A surface that mixes greasy and charged side chains poses a double problem: a binder has to cover the hydrophobic groups without stranding the charges beside them. This site, on a cupin domain-containing protein from Thalassobaculum sp., is such a surface, with aromatic, aliphatic, acidic and basic residues spread over strands and loops.

Target sequence: MTTTPERGQSIPDASHLYEVERRARHLERPGFRITELQLSPDQTVPWHSHTHVGDTFYVLDGRMRLFLQAPKESVELGPGESYAVAPGRPHLVTNAGDASLTFLVLQGVGQYDYVPLVSRA

Starting nanobody: QVQLVESGGGLVQPGGSLRLSCAASGFTFSDAISSWVRQAPGEGFEWVSSIGRSGRVSDGDSAKGRFTTSRDDAKNTLYLQMSNLQPEDTGVYYCATVYRDSSGRLDNSWGQGTQVTVSS

The two are predicted to dock like this:
């Protein structure tokens, strides 16, 4: 009763779960969306996963350091570089620079949710 | 090298309070982004809160109105003051950091966690 598995699952709008300098939704259609985010050096998108959609990150300005689990991995992305995260794979988005990081998140195909999750499997 | 050690967990009754601590070493604590993350039995992790280099706190839904996150840079310690605890707050509470290593590169680390059990 106190440990319901649906708690925190299927959060359709995660905008209240972390702070960013700027957020713009460029496109939203059933099963696919494109969001632009801007993070200060102090801001992250916390560890999480998505049940159905994958994330493709595309850096517009600055440098991203992306941490992943299942398996453990880290990648650094500069402007014009991208990385695709499979559905269900936990990831943490950080700003590797000392200026704002601006990037696109292309999310699809499938129903969007945000599952606050484990870096540890 | 980098160490994060959580403490302050325990057994409390519903409505009770606990103060968790995370002692940090091996990196420049004042320049790190530090977070509390919890995991209930048999479930995934839930982000509780973060505190940035400026001292600005961001709270997740579970923390708003009940939990207060702070840090003491002189003691290299992150705190989570929890009040009005309920059985659904039961879980292992971890501190997590995003920090710059000695070469200036970002890395991340997690502690081993401290158990919080809320039960009548």
């Amino acid at each position: 009763m106190t440990t319901t598995p649906e708690r925190g699952q299927s959060i359709p709008d995660a905008s209240h779960l972390y702070e960013v300098e700027r957020r713009a939704r460029h496109l939203e259609r059933p099963g696919f969306r494109i969001t632009e985010l801007q993070l200060s050096p102090d801001q992250t998108v916390p560890w999480h996963s998505h049940t159905h959609v994958g994330d493709t990150f595309y850096v517009l300005d600055g440098r991203m350091r992306l941490f992943l689990q299942a398996p453990k991995e880290s990648v650094e992305l500069g402007p014009g570089e991208s990385y695709a995260v499979a559905p269900g794979r936990p990831h943490l988005v950080t700003n590797a620079g000392d200026a704002s990081l601006t990037f696109l998140v292309l999310q699809g195909v499938g129903q969007y949710d945000y599952v606050p999750l484990v870096s540890r499997a | 090298q980098v160490q994060l050690v959580e403490s302050g967990g325990g057994l409390v009754q519903p409505g009770g309070s606990l103060r968790l601590s995370c002692a940090a070493s091996g990196f420049t604590f004042s320049d790190a982004i530090s977070s509390w993350v919890r995991q209930a039995p048999g479930e995934g992790f839930e982000w509780v809160s973060s505190i940035g280099r400026s001292g600005r706190v961001s709270d997740g839904d579970s923390a708003k109105g009940r939990f207060t996150t702070s840090r003491d840079d002189a003691k290299n310690t992150l705190y989570l003051q929890m009040s009005n605890l309920q059985p659904e707050d039961t879980g292992v509470y971890y501190c997590a950091t995003v920090y710059r290593d000695s070469s200036g590169r970002l890395d991340n680390s997690w502690g081993q966690g401290t158990q919080v059990t809320v039960s009548s």

Nanobody residues are numbered sequentially along the chain, not by an antibody scheme. All structures and changes in binding described here come from computation, not experiment. Each step edits the best design so far, called the template, and is judged against it.

## Step 1: D107S and N108D

Making D107S and N108D together in CDR3 gives a predicted gain. Binder position 107 only grazes target F67, before and after. N108 lies against target F67 and L92; D108 gives up L92 but forms a salt bridge and a backbone hydrogen bond with target K72.

The pose shifts, bringing binder V98 against target F67, binder W110 against target Q69 and binder R105 into a salt bridge with target E76. Binder S54 loses its backbone hydrogen bond to target D42. Placing the acid near a lysine plausibly helps, though neither edit is tested alone. Both enter the template.

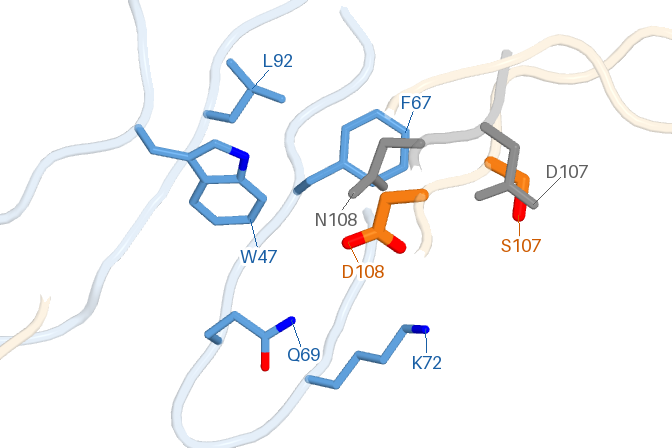
D107S and N108D near target F67, K72 and L92, with old side chains in gray, new ones in orange and target residues in blue. These views use one predicted model apiece and draw its polar contacts as dashes; only those that persist from model to model count as bonds in the text.

## Step 2: I33V and S54I

With I33V in CDR1 and S54I in CDR2, predicted affinity decreases sharply. In the template, binder I33 rests against target D42 and T44, while binder S54 just brushes D42. The variant has no reliable placement, so its contacts are unknown. Valine shortens a packing side chain and isoleucine puts a greasy group beside an acid; either could be responsible.

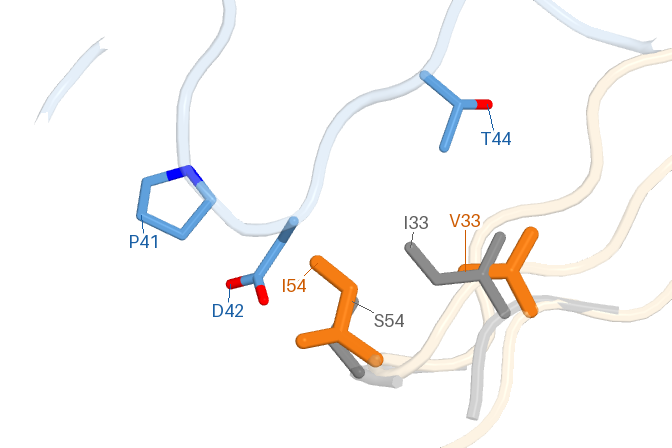
I33V and S54I with target P41, D42 and T44.

## Step 3: L106Y

The CDR3 edit L106Y comes out far behind in the prediction. Binder L106 nestles among target R65, F67 and A96, and its backbone hydrogen-bonds to R65. No trustworthy pose emerges with tyrosine. A spot that fits leucine may not accept a longer, rigid ring.

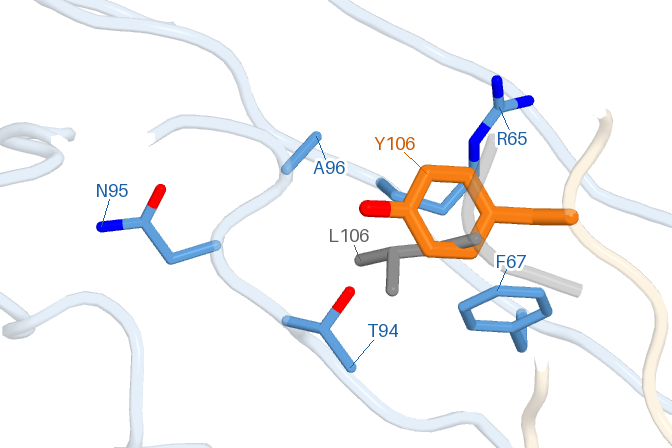
L106Y with target R65, F67 and A96.

## Step 4: R105H and D108Y

Combining R105H and D108Y in CDR3 brings a large predicted loss. Binder R105 pairs with target E76, although it also sits near the like charge of target R65, and binder D108 pairs with target K72. The variant cannot be placed with confidence. Giving up both charged side chains may outweigh any relief from repulsion, but their shares cannot be separated.

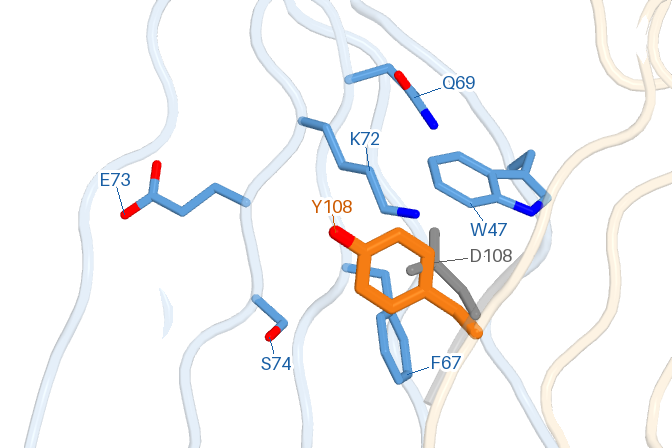
D108Y laid onto the template's pose, with target F67, Q69 and K72.

## Step 5: S50M

S50M, at the start of CDR2, badly underperforms in silico. Binder S50 makes only glancing contact with target P46, and the methionine variant yields no dependable pose. Light contact need not mean spare room: the longer side chain may crowd the target or the nanobody's own residues.

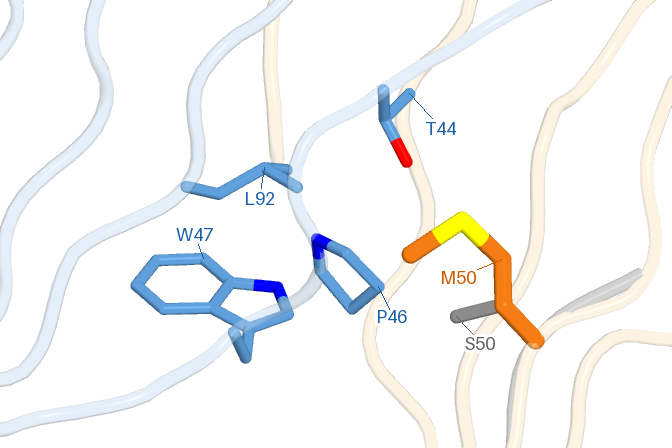
S50M with target T44, P46 and W47.

## Step 6: L106I

Predicted affinity is much lower with L106I. The leucine's contacts with target R65, F67 and A96 cannot be compared with new ones, because the pose becomes uncertain. Isoleucine is just as large and about as greasy but branches closer to the backbone, which suggests that shape matters here.

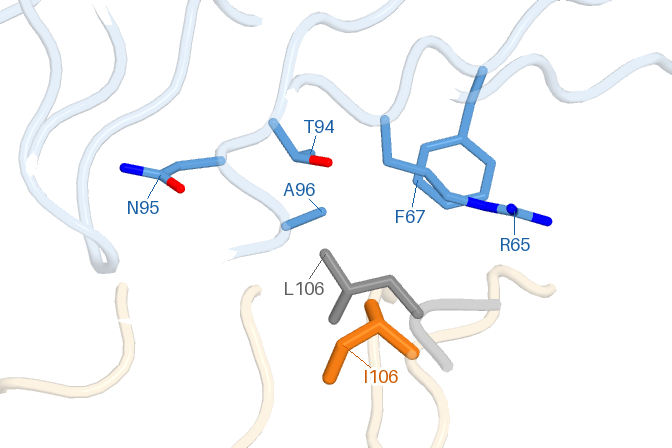
L106I laid onto the template's pose, with target R65, F67 and A96.

## Step 7: S35Y and R56G

S35Y in CDR1, paired with R56G in CDR2, leads to a steep predicted loss. Binder S35 lies at the edge of target W47, and binder R56 forms a salt bridge with target E19. The model finds no convincing arrangement for the variant. Glycine cannot supply that charge pair and tyrosine adds considerable bulk, so both are plausible causes.

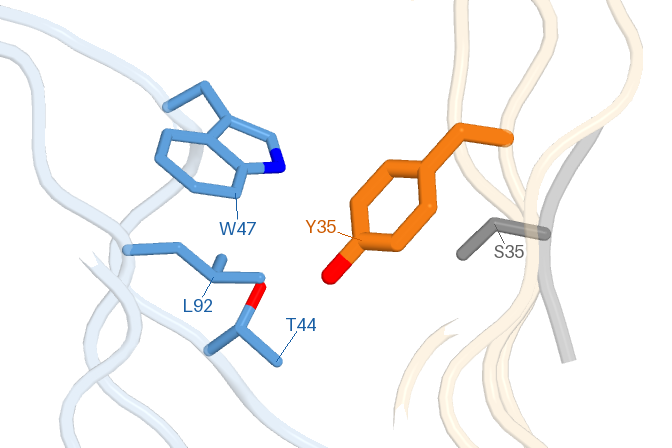
S35Y with target T44, W47 and L92.

## Step 8: D59V and D108W

The variant carrying D59V in CDR2 and D108W in CDR3 falls far behind in the prediction, and its pose is unresolved. Binder D59 has only a marginal contact with target L17, whereas binder D108 engages target F67 and K72. As in step 4, an aromatic ring replaces the lysine's acidic partner. That points toward keeping the aspartate, although a second edit clouds both comparisons.

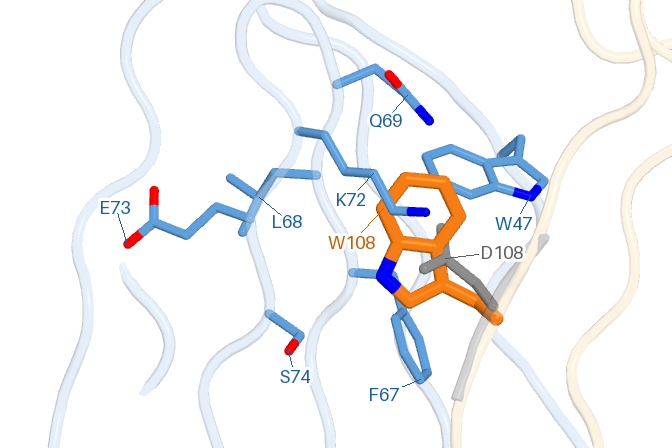
D108W laid onto the template's pose, with target F67, Q69 and K72.

## Step 9: S58F and S107H

Together, S58F in CDR2 and S107H in CDR3 underperform in silico. Both serines are peripheral, with binder S58 skimming target L17 and binder S107 skimming target F67. Rings might seem natural partners for these hydrophobic residues, yet no reliable pose results. The old contacts do not explain the loss.

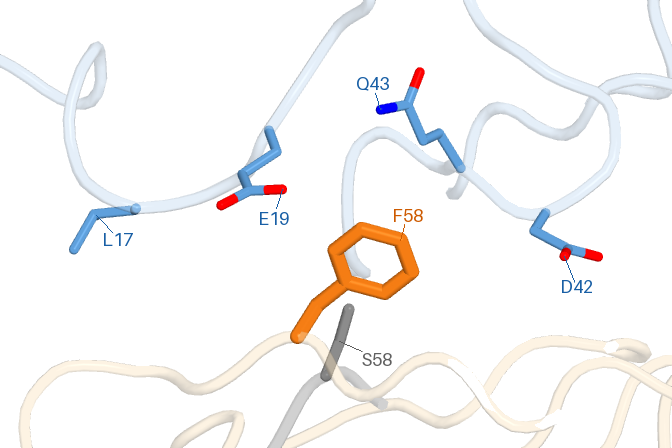
S58F with target L17, E19, D42 and Q43.

## Step 10: R53N

Predicted affinity decreases with R53N in CDR2. Binder R53 lies along target D42, forms a salt bridge and a backbone hydrogen bond with it, and also hydrogen-bonds to the backbone of target P41. The variant's placement is uncertain. Asparagine can still make hydrogen bonds, but it lacks the reach and positive charge that appear to suit this acidic loop.

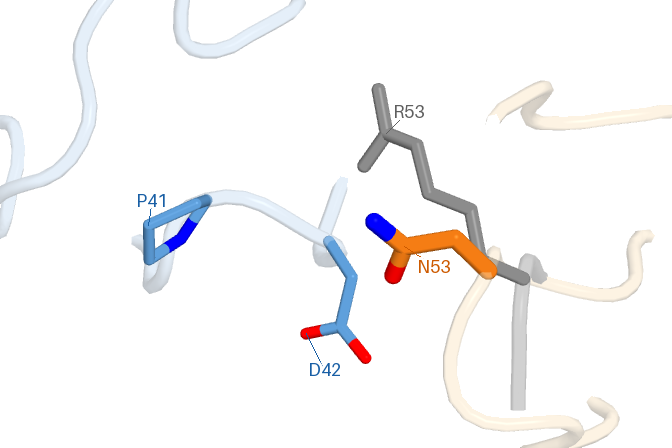
R53N with target P41 and D42.

## Step 11: S50P

For S50P, the predicted loss is large. The serine's faint contact with target P46 says little about why, and the variant has no credible pose. Proline restricts the backbone and removes an amide hydrogen, which could disturb the nanobody's strand. Since methionine also does poorly, the serine's small size or its hydroxyl may matter too.

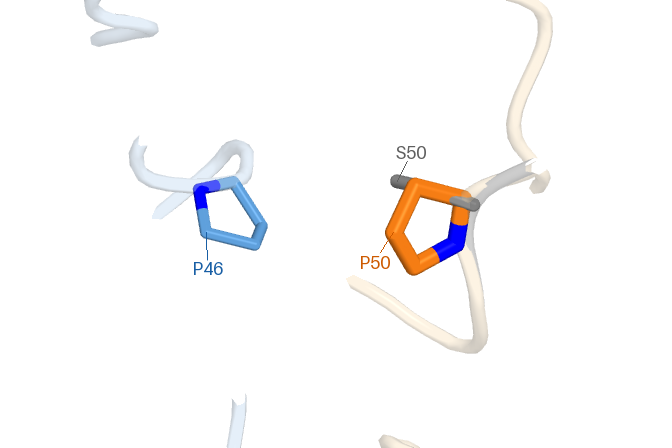
S50P laid onto the template's pose, with target P46.

## Step 12: S58D

S58D comes out ahead in the prediction. Where binder S58 skims only target L17, the aspartate lightly touches target L17, Y18 and E19. Elsewhere, the salt bridge between binder R105 and target E76 disappears. These contacts do not account for the gain, especially with an acid now near E19. The edit is carried into the template.

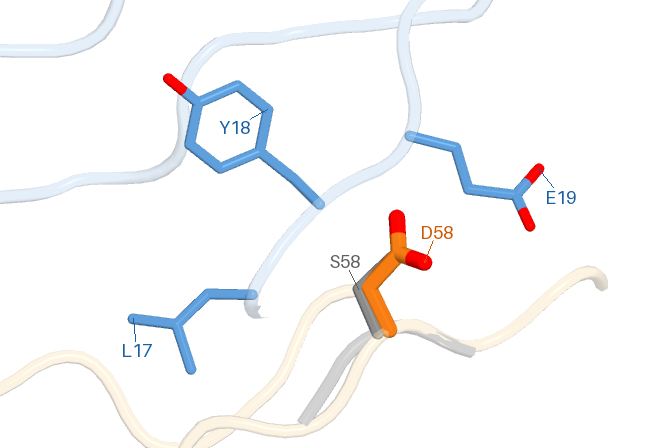
S58D with target L17, Y18 and E19.

## Step 13: G52Y

With G52Y in CDR2, predicted affinity increases greatly. Binder G52, lacking a side chain, scarcely reaches target D42. The tyrosine spreads against target D42, Q43 and T44 and hydrogen-bonds to T44.

Nearby binder residues engage more closely too: S54 regains its backbone hydrogen bond to target D42 and adds a side-chain bond, while D58 settles against target Y18. The ring probably fills vacant space and steadies CDR2, and its hydroxyl suits the polar surroundings. Y52 joins the template.

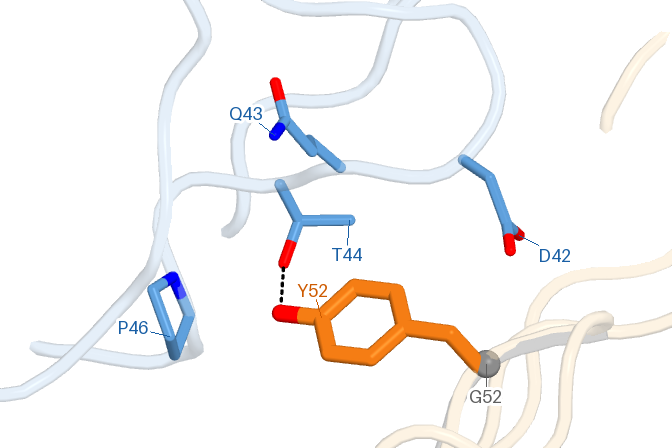
G52Y with target D42, Q43, T44 and P46.

## Step 14: L106I

On the template that now carries D58 and Y52, L106I gives a predicted loss. This time there is a pose to read. Binder I106 keeps the backbone hydrogen bond to target R65 and the contacts with F67 and A96, but no longer presses against R65 as leucine does.

That fits the idea that branching matters. The penalty is milder than in step 6, perhaps because the reworked CDR2 holds the complex in place.

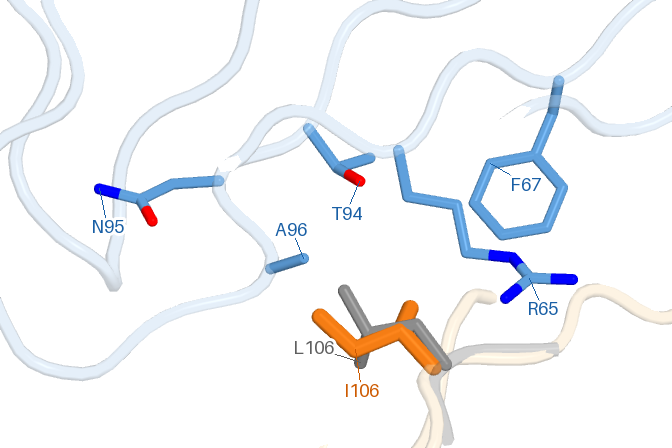
L106I with target R65, F67 and A96.

## Step 15: R53G

R53G underperforms by a wide margin in silico. Glycine retains none of the arginine's contacts with target P41 and D42, and neighboring binder S54 loses its backbone hydrogen bond to D42. Even backbone contacts go, suggesting that the arginine helps position the loop or that glycine makes it too flexible. Alongside step 10, this argues for a long, basic side chain.

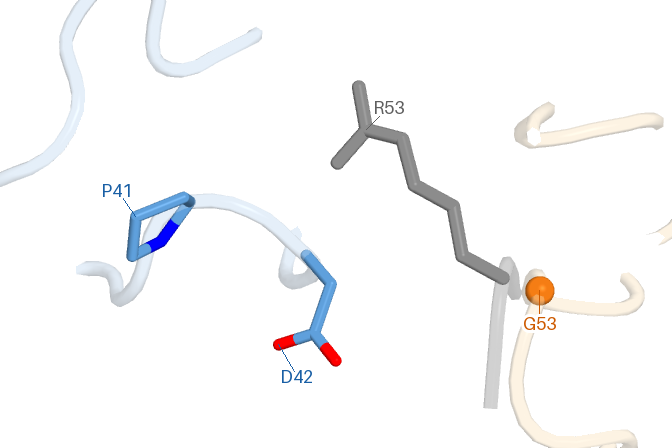
R53G with target P41 and D42.

## Step 16: I33D

Predicted affinity is far lower with I33D. Binder I33 sits against target D42 and T44, whereas the aspartate makes no lasting contact and the nanobody adopts a different pose. The likely cause is that the edit both removes hydrophobic packing and brings a negative charge toward D42.

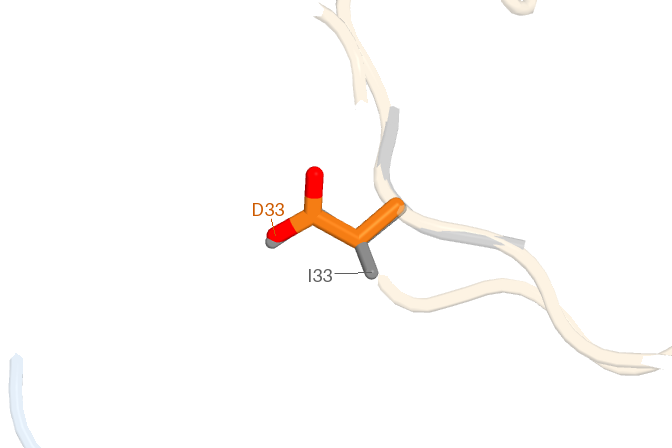
I33D, with the old binder laid onto the new pose and no target residue near enough to be drawn.

## What the predictions favor

The best design overall is the template from step 13, carrying G52Y, S58D, D107S and N108D. Its predicted affinity is far higher than that of the starting nanobody, and its interface is modelled with confidence.

Final nanobody: QVQLVESGGGLVQPGGSLRLSCAASGFTFSDAISSWVRQAPGEGFEWVSSIYRSGRVDDGDSAKGRFTTSRDDAKNTLYLQMSNLQPEDTGVYYCATVYRDSSGRLSDSWGQGTQVTVSS

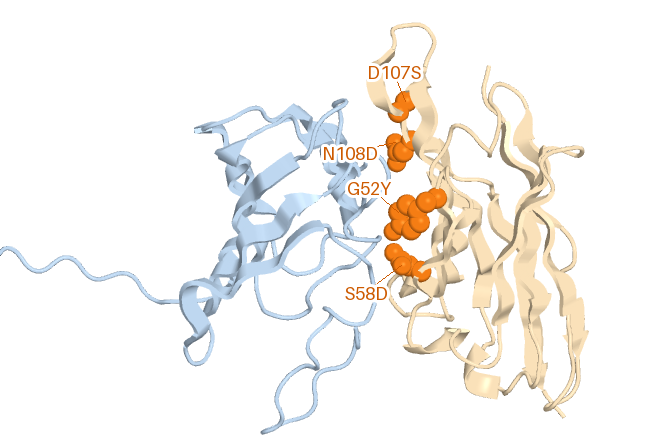
The whole final complex, with the target in pale blue, the binder in pale orange and side chains that differ from the start as orange spheres.

The clearest preferences concern the target loop from P41 to T44. Here the predictions favor tyrosine at binder position 52 to cover the loop, arginine at 53 to pair with D42, and a hydrophobic isoleucine at 33. Binder S54 adds hydrogen bonds to D42.

On the target's strands, they favor leucine at binder position 106, fitted against R65, F67 and the adjoining A96. An acid at binder position 108 opposite target K72, and an arginine at 56 opposite target E19, also appear useful, though the evidence comes from paired edits. Aspartate is favored at binder position 58, for reasons that remain unclear. The unedited framework completes the modelled interface, with binder W47 against target L17, P46 and W47, and binder W110 against target W47 and Q69.

The predictions argue against an acid at binder position 33, a short neutral residue at 53, isoleucine or tyrosine at 106, and methionine or proline at 50. Adding bulk is no general recipe: the only added ring associated with a predicted gain is Y52, which replaces a glycine and brings both packing and a hydrogen bond.